This site on the bacterial circadian clock protein KaiB poses a problem of mixed charge. An arginine-rich helix runs into an acidic loop, with a small aromatic and aliphatic patch nearby, so an antibody Fv has to accommodate very different chemistries within a short distance.

Target sequence: MSRYRFTLFVAGDTARSQRAYASLRRICRERLGDEFEIELVDVVSEPEKAEAHRILTTPTVLKEHPEPRRRITGDLSDATRVMAALGMEPGWPDLLHPA

Starting Fv: VH: EVQLVQSGAEVKKPGASVKVSCKASGYRIGKHPYYWVRQAPGQGLEWIGEILFLVNYRNFNEKFKSRATLTVDTSTSTAYLELSSLRSEDTAVYYCAREGTNDYWGQGTLVTVSS VL: DIQMTQSPSSLSASVGDRVTITCKASQNVGIAVAWFQQKPGKAPKGLIYSASRLHSGVPSRFSGSGSGTDFTLTISSLQPEDFATYYCQQKLGSPKTFGQGTKVEIK

In silico complex, binder last:
Amino acid sequence: MSRYRFTLFVAGDTARSQRAYASLRRICRERLGDEFEIELVDVVSEPEKAEAHRILTTPTVLKEHPEPRRRITGDLSDATRVMAALGMEPGWPDLLHPA
Amino acid sequence: EVQLVQSGAEVKKPGASVKVSCKASGYRIGKHPYYWVRQAPGQGLEWIGEILFLVNYRNFNEKFKSRATLTVDTSTSTAYLELSSLRSEDTAVYYCAREGTNDYWGQGTLVTVSS
Amino acid sequence: DIQMTQSPSSLSASVGDRVTITCKASQNVGIAVAWFQQKPGKAPKGLIYSASRLHSGVPSRFSGSGSGTDFTLTISSLQPEDFATYYCQQKLGSPKTFGQGTKVEIK
């Protein structure tokens, strides 16, 4: 199990949660292709998991593997910022705005 | 290992609707993205759309967006594609698939639309 | 939509031949490309993910390369079971489009 593993904490099935998932998946897909897993945790339905990781705000991403573990909270739309916070190399030019 | 088992072949008239099921065994269906692909006879593969139930995320090929509905029933571990206002060009084998490092595919469901 | 253009659309080859299939994306897709093999009457089978990674159980004669817009599937020594249709797919953009396919036939 040497793949990248992420946990994405969201609150409910809102548009914010959907955008967070889409943003993280696109960033991971761009850099890692299919060599990642994203575990989704809805803090409304699974509050004990949020407490165990001390999640105070959503969305929050934890990079669980590989070491070192990292986290980022808030808006995930800036791919460069997200990759930097999670210890991933900077990505392709802005793929969120293809011509 | 994940297995995806789809419903049987369907014959429909133009203007009708069809609902294809895709039952997953051995895991929770709501936390992984599922997608649907079709293949008309003798043709290539066409991506229809995807669903991730946990956060109510759906994404469609614009070609199908007005006619396609994707749902998941977590109690039965079954994903569904419903396609309405059928035309003869909708005749195809419809596949469900689970996205991941190892994409798992259903066996396909032939839908024939003819007068 | 991101277009995936495969070349050639078909080819004839003999057992033992080296086969190369290319796929061009109409815009940058990073390494978000998969390759599939499909035999008549069967669902597609994944061969390559992340542009260059072999799925478990796929023979090592299959390889993939590329990033950005240009991608290649190579079969180093064609075997009888490799006569099939091959598809590339980009998984970055929506819709997650496939190439039109390459039919590999026995010479």
């Amino acid at each position: 199990m040497s793949r990248y593993r992420f946990t994405l904490f969201v609150a409910g099935d809102t548009a914010r949660s959907q955008r967070a998932y889409a943003s993280l998946r696109r960033i991971c897909r761009e850099r890692l292709g299919d060599e990642f897993e994203i575990e989704l945790v809805d803090v409304v339905s699974e509050p004990e998991k949020a407490e165990a990781h001390r999640i105070l705000t959503t969305p929050t991403v934890l990079k669980e593997h590989p070491e070192p573990r990292r986290r980022i909270t808030g808006d995930l739309s800036d791919a460069t910022r997200v990759m930097a916070a999670l210890g991933m190399e900077p990505g392709w030019p802005d793929l969120l705005h293809p011509a | 290992e994940v297995q995806l088992v789809q419903s049987g072949a369907e014959v429909k008239k133009p203007g009708a609707s069809v609902k294809v099921s895709c039952k997953a065994s051995g895991y929770r269906i709501g936390k992984h993205p599922y997608y649907w692909v079709r293949q008309a006879p003798g043709q290539g593969l066409e991506w229809i759309g995807e669903i991730l139930f946990l956060v109510n995320y759906r994404n469609f090929n614009e070609k199908f967006k007005s006619r396609a509905t994707l749902t998941v029933d977590t109690s039965t571990s079954t994903a569904y594609l419903e396609l309405s206002s059928l035309r003869s060009e909708d005749t195809a084998v419809y596949y469900c698939a689970r996205e991941g490092t190892n994409d798992y595919w259903g066996q396909g469901t032939l839908v024939t639309v003819s007068s | 939509d991101i277009q995936m253009t495969q070349s050639p659309s078909s080819l004839s080859a003999s057992v033992g031949d080296r086969v190369t299939i290319t796929c061009k994306a109409s815009q940058n897709v990073g390494i978000a490309v998969a390759w599939f093999q499909q035999k008549p009457g069967k669902a597609p089978k994944g061969l390559i993910y992340s542009a260059s990674r072999l799925h478990s159980g796929v023979p090592s004669r299959f390889s993939g390369s590329g990033s950005g817009t240009d991608f290649t599937l190579t079969i180093s020594s064609l075997q009888p079971e490799d006569f099939a249709t091959y598809y590339c797919q980009q998984k970055l953009g929506s819709p997650k489009t496939f190439g039109q396919g390459t039919k590999v036939e026995i010479k």

Every structure and every verdict on binding here comes from prediction, not measurement. Residues are numbered sequentially along each chain, not by an antibody scheme. Binder residues are marked VH or VL, and unmarked ones belong to the target.

## Design 1: VH 30 and VL 28

With VH Gly30Arg + VL Asn28Thr, interaction with the target is predicted to be favoured over the start. Neither position, in CDR-H1 and CDR-L1 respectively, holds a lasting target contact before or after. Elsewhere, VL Ser50 loses its hydrogen bond to the Leu32 backbone. The contacts do not explain the gain, and neither edit can be singled out. Both are carried forward.

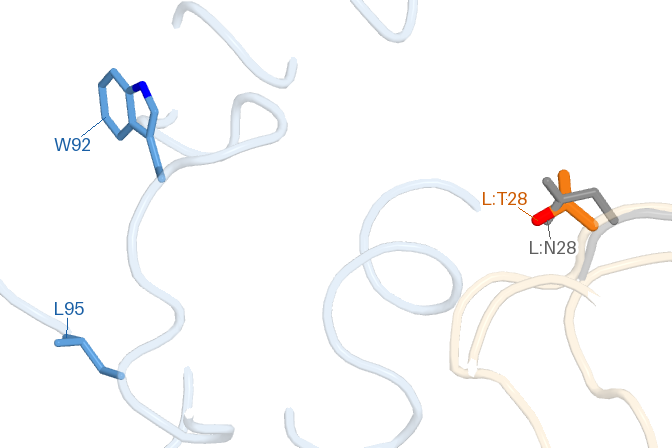
VL Asn28Thr with target Trp92 and Leu95, showing the old side chain in gray, the new one in orange and target residues in blue. Here and below, any dashes link polar atoms that lie close in one sampled model; the text counts only contacts that most of the models share.

## Design 2: VL 50 and 91

Judged against the best design so far, VL Ser50Tyr + VL Lys91Gln brings a large reduction in predicted binding. Beforehand, VL Ser50 in CDR-L2 hydrogen-bonds to the Asp34 backbone, while VL Lys91 in CDR-L3 forms a salt bridge with Asp34 and lies against Arg29. The edited Fv cannot be placed reliably on the target. Crowding by tyrosine and loss of the charge pair are both plausible causes. Neither edit is kept.

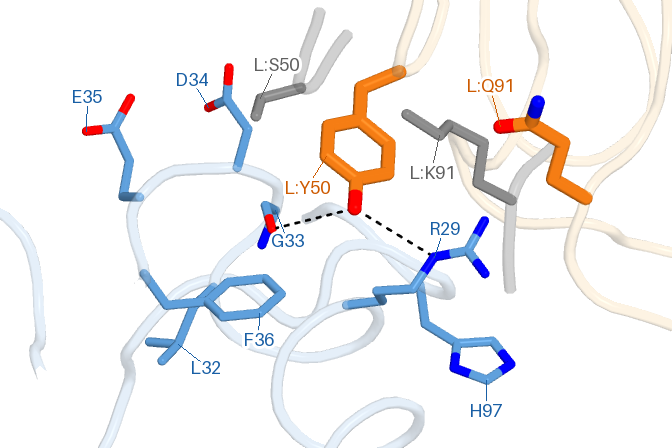
VL Ser50Tyr + VL Lys91Gln with target Arg29, Leu32, Gly33, Asp34 and Glu35.

## Design 3: VL 91

The predicted effect of VL Lys91Arg on binding is neutral. Arginine preserves the Asp34 salt bridge and adds packing there, but remains close to the like-charged Arg29. VH Glu99 gains packing against Arg29, while VL Ile31 loses touch with target Arg31. Either cation appears to serve, and the edit is not adopted here.

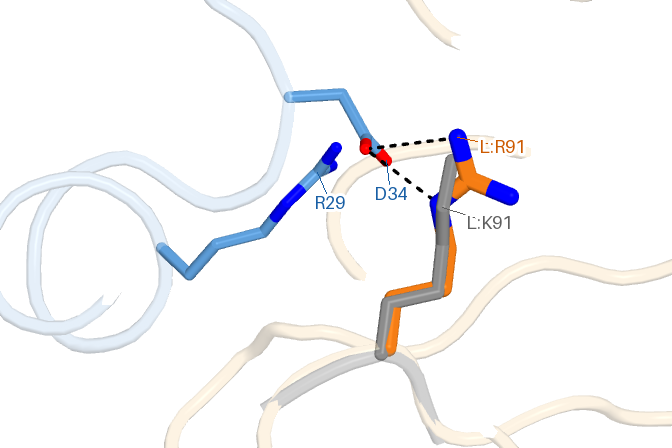
VL Lys91Arg with target Arg29 and Asp34.

## Design 4: VL 30 and 91

Relative to the best design so far, VL Gly30Tyr + VL Lys91Arg strengthens the modelled association. In CDR-L1, glycine only grazes Glu30, whereas tyrosine rests against it. VL Arg91 behaves as in design 3. Elsewhere, VH Lys31 gains a salt bridge to Glu39, VH Thr101 settles against Asp34, and VL Ser50 recovers its Leu32 hydrogen bond.

Since the arginine alone is neutral, the added surface of the tyrosine probably supplies the gain, though the edits may cooperate. Both are carried forward.

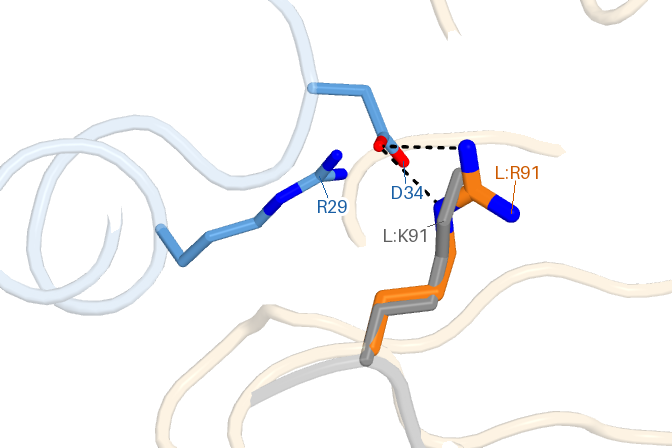
The VL Lys91Arg edit of this pair, with target Arg29 and Asp34.

## Design 5: VH 101

With VH Thr101Leu, interaction with the target is expected to be essentially unaffected. The CDR-H3 threonine hydrogen-bonds to Arg3 and the Asp34 backbone. Leucine gives up those bonds and packs against Arg3, Asp34 and Glu35, while the VL Ser50 backbone gains a hydrogen bond to Asp34. Gains and losses seem to cancel, and threonine stays.

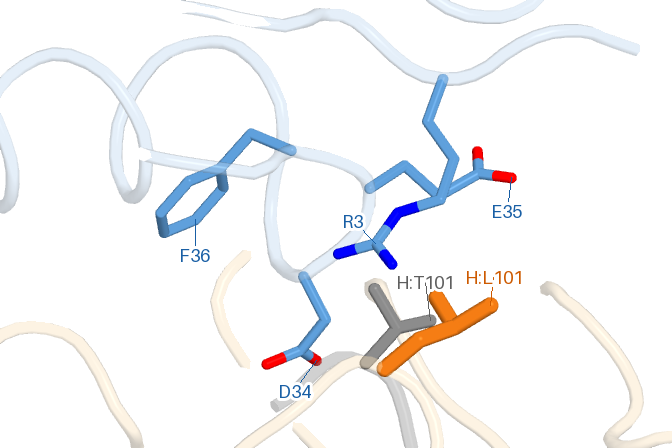
VH Thr101Leu with target Arg3, Asp34, Glu35 and Phe36.

## Design 6: VH 99 and VL 31

Against the best design so far, the computed effect of VH Glu99Asp + VL Ile31Arg is neutral. The shorter CDR-H3 acid still pairs with Arg25 and Arg29. In CDR-L1, arginine exchanges packing against Leu32 and Gly33 for a salt bridge to Asp94 and contact with Leu96. Nearby changes are mixed: the VL Arg91 backbone gains a hydrogen bond to Arg29, but VL Lys96 approaches that same positive side chain and VL Ser50 loses its Leu32 bond. Neither edit is kept.

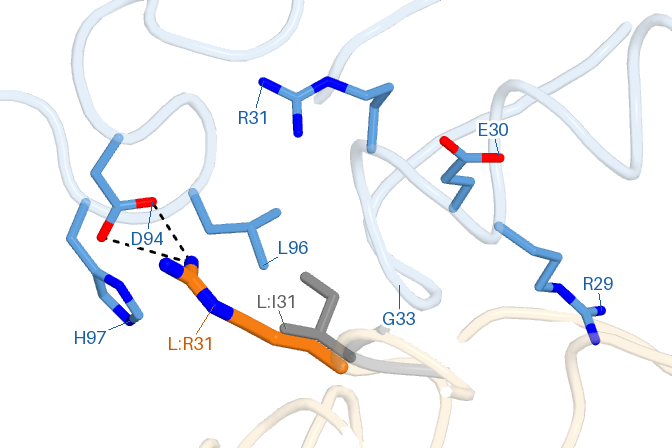
VL Ile31Arg with target Arg31, Gly33, Asp94 and Leu96.

## Design 7: VH 52 and 56

The predicted effect of VH Leu52Phe + VH Asn56Asp on binding is strongly negative. In the unedited CDR-H2, VH Leu52 sits on Tyr21 and Leu40, while VH Asn56 touches Asp13 and bonds to Gln18 through its backbone. No trustworthy complex emerges after the edits. Phenylalanine may overfill the hydrophobic patch, or aspartate may be repelled by Asp13, but the causes cannot be separated. Both edits are dropped.

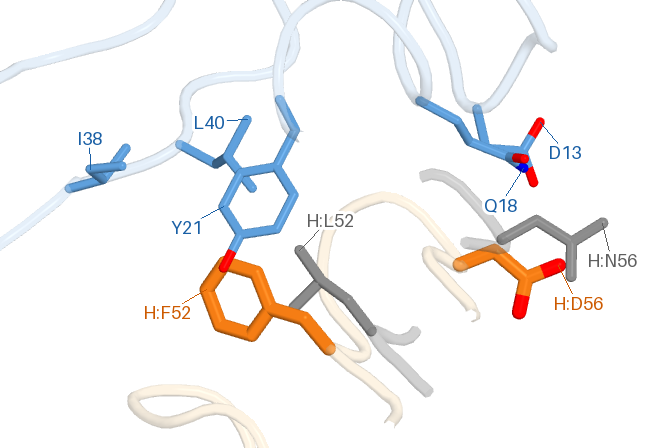
VH Leu52Phe + VH Asn56Asp with target Asp13, Gln18, Tyr21 and Leu40.

## Design 8: VL 96

Relative to the best design so far, VL Lys96Tyr strengthens the predicted association. The CDR-L3 lysine places a positive charge beside Arg25, whereas tyrosine hydrogen-bonds to it. New hydrogen bonds also link VL Ser50 to the Glu35 backbone and the VL Arg91 backbone to Arg29. Replacing a repulsive neighbour with a neutral polar one probably suits this basic helix. The edit is carried forward.

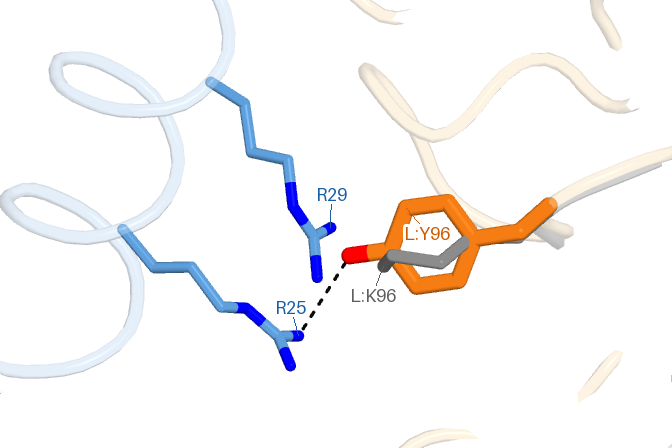
VL Lys96Tyr with target Arg25 and Arg29.

## Design 9: VH 57 and VL 32

With VH Tyr57Leu + VL Ala32Ser, interaction is predicted to be strongly disfavoured. Leucine in CDR-H2 still touches Gln18 and Tyr21. Serine in CDR-L1 keeps alanine's contact with Arg29 and adds a hydrogen bond to that residue's backbone, and VL Tyr30 gains one to Glu30. However, VH Lys31 loses its Glu39 salt bridge, and VL Ile31 comes away from target Arg31 and Leu32. The Fv may sit differently, but these contacts do not show which edit is responsible. Neither is kept.

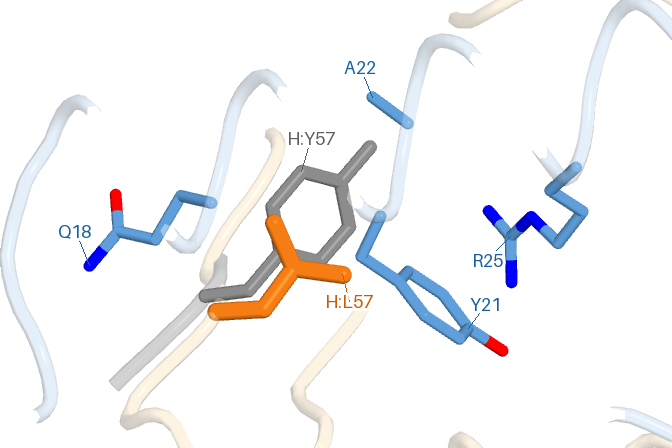
VH Tyr57Leu with target Gln18, Tyr21, Ala22 and Arg25.

## Design 10: VL 31

Judged against the best design so far, VL Ile31Arg is neutral for modelled binding. Isoleucine lies along target Arg31, Leu32 and Gly33, while arginine instead pairs with Glu35. VL Ser50 loses its bonds to the Leu32 and Glu35 backbones. The new salt bridge apparently only repays those losses, so isoleucine stays.

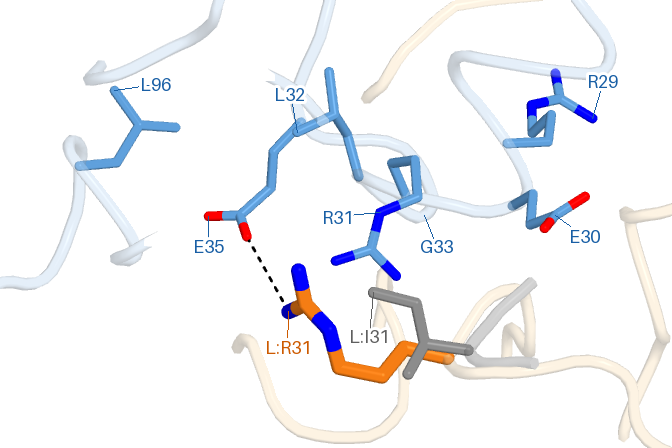
VL Ile31Arg with target Arg31, Leu32, Gly33 and Glu35.

## Design 11: VH 57

The computed effect of VH Tyr57Leu alone is strongly negative. Leucine keeps contact with Tyr21 but leaves Gln18 for Asp13 and Leu40, and VH Val55 also reaches Leu40. Meanwhile VH Lys31 loses its hydrogen bond to the Leu40 backbone and its Glu46 salt bridge, although it escapes the like charge of Lys49.

This edit is enough to account for design 9. Both designs disturb VH Lys31, suggesting that the broad tyrosine ring helps seat VH in a way leucine cannot. Tyrosine stays.

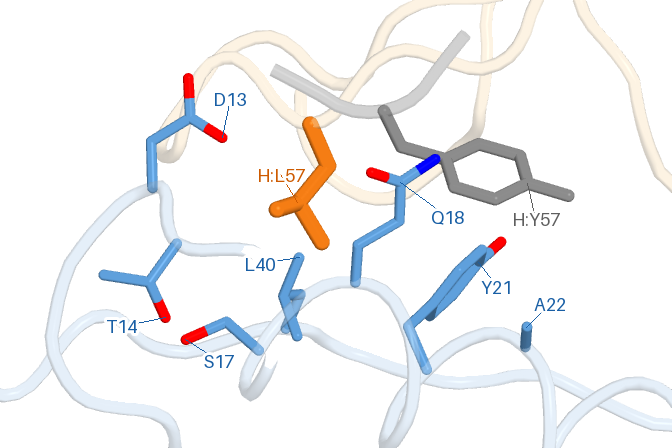
VH Tyr57Leu with target Asp13, Gln18, Tyr21 and Leu40.

## Design 12: VH 56 and VL 31

Relative to the best design so far, VH Asn56Gly + VL Ile31Arg leaves the predicted association about the same. Glycine loses the Asp13 contact but retains the backbone hydrogen bond to Gln18, so the asparagine side chain looks dispensable. The new arginine only brushes target Arg31 and Gly33, where isoleucine packs. VL Arg53 gains contact with His97, while VH Lys31 loses Glu39 and VL Ser50 loses its Leu32 and Glu35 bonds. Neither edit is adopted.

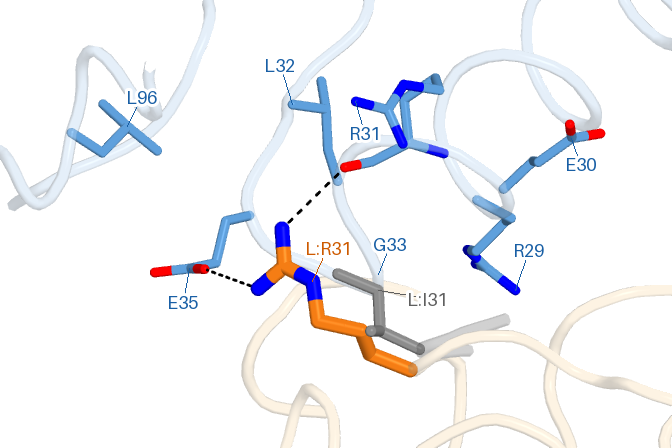
The VL Ile31Arg edit of this pair, with target Arg31, Leu32, Gly33 and Glu35.

## Design 13: VL 30 and 50

With VL Tyr30Lys + VL Ser50Tyr, interaction is expected to be heavily disfavoured. The edits remove the ring that rests on Glu30 and the small hydroxyl side chain that bonds to the backbone of Leu32, Asp34 and Glu35. No dependable binding geometry results. Design 2 shares both VL Ser50Tyr and this outcome, which hints at too little room beside the loop, though that edit is never tested alone. Both edits are discarded.

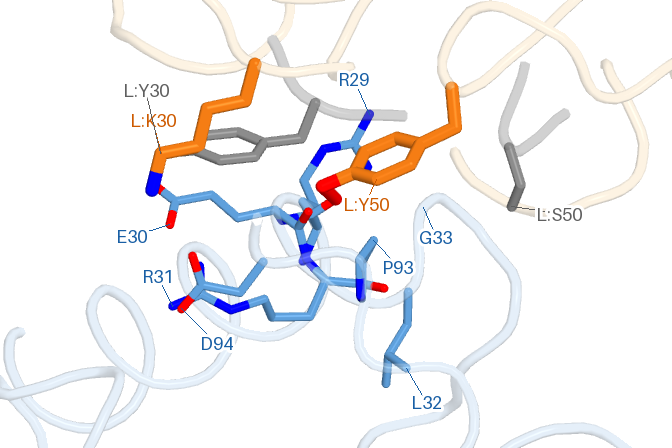
VL Tyr30Lys + VL Ser50Tyr with target Glu30, Arg31, Leu32 and Gly33.

## Design 14: VL 91

Against the best design so far, VL Arg91His brings a reduction in predicted binding. Histidine keeps the packing and backbone hydrogen bond with Arg29 and avoids the like-charge contact, but at Asp34 a hydrogen bond replaces the salt bridge and packing. VL Ile31 also loses target Arg31. New hydrogen bonds from VH Tyr57 to Arg25, VL Tyr30 to Glu30 and VL Tyr96 to Arg29 do not compensate. Pairing with Asp34 seems to outweigh repulsion from Arg29, and arginine stays.

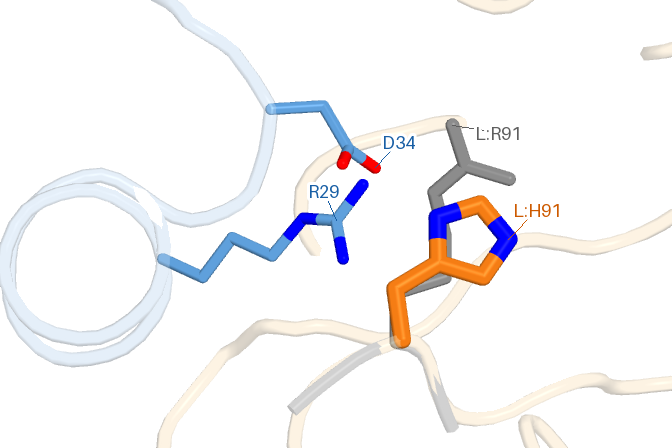
VL Arg91His with target Arg29 and Asp34.

## Design 15: VL 53 and 96

The modelled effect of VL Arg53Lys + VL Tyr96His on binding is neutral. In CDR-L2, the salt bridge to Glu35 fades to a glancing contact, and VL Ser50 loses its Glu35 bond too. Histidine only skims Arg25 and Arg29, without tyrosine's hydrogen bond. This tolerance suggests that design 8 owes more to removing lysine's charge than to adding that bond. Neither edit is kept.

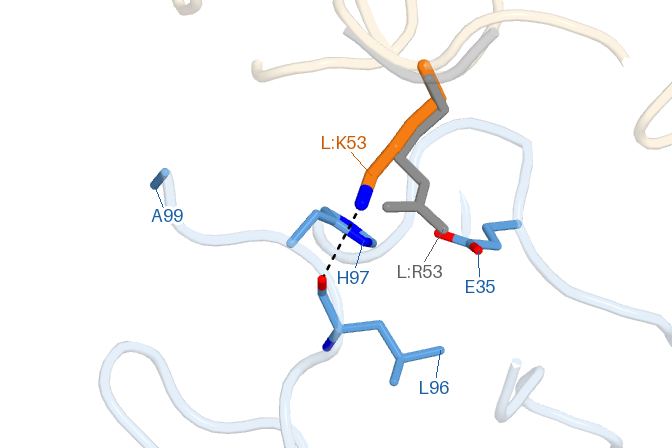
VL Arg53Lys with target Glu35, Leu96, His97 and Ala99.

## What the site favours

The best design overall is design 8, which carries VH Gly30Arg + VL Asn28Thr + VL Gly30Tyr + VL Lys91Arg + VL Lys96Tyr. Its predicted binding is far better than that of the start, and its interface is modelled with confidence.

Final Fv: VH: EVQLVQSGAEVKKPGASVKVSCKASGYRIRKHPYYWVRQAPGQGLEWIGEILFLVNYRNFNEKFKSRATLTVDTSTSTAYLELSSLRSEDTAVYYCAREGTNDYWGQGTLVTVSS VL: DIQMTQSPSSLSASVGDRVTITCKASQTVYIAVAWFQQKPGKAPKGLIYSASRLHSGVPSRFSGSGSGTDFTLTISSLQPEDFATYYCQQRLGSPYTFGQGTKVEIK

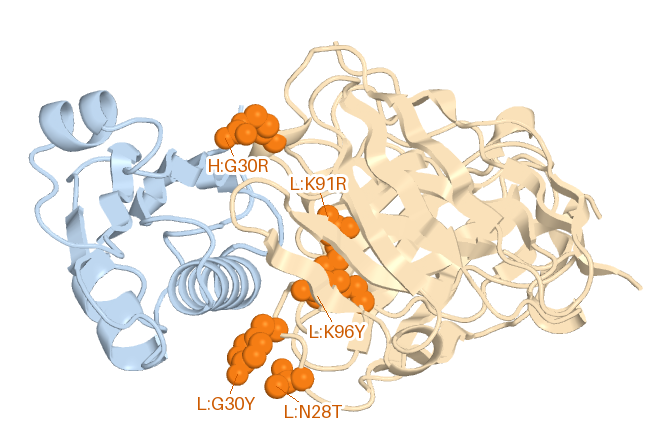
The whole final complex, with the target in pale blue, the binder in pale orange and side chains that differ from the start as orange spheres.

Along the basic helix, the predictions favour acidic or neutral partners. VH Glu50 pairs with Arg25, and VH Glu99 with Arg25 and Arg29, while VL 96 does better with an uncharged ring than with lysine. At the acidic loop, they favour a long cation at VL 91 for Asp34 and, probably, a small hydrogen-bonding residue at VL 50. Tyrosine at VL 30 appears to add useful packing against Glu30.

Around Gln18, Tyr21 and Leu40, the favoured arrangement keeps VH Tyr57 and VH Leu52, with VH Lys31 reaching Glu39 and Glu46. VH 101, VL 31 and VL 53 tolerate the replacements tried, without predicted benefit.

The predictions argue directly against leucine at VH 57, histidine at VL 91 and lysine at VL 96. On the weaker evidence of paired edits, they also caution against bulk at VL 50 or VH 52, glutamine at VL 91, and an acid at VH 56 beside Asp13.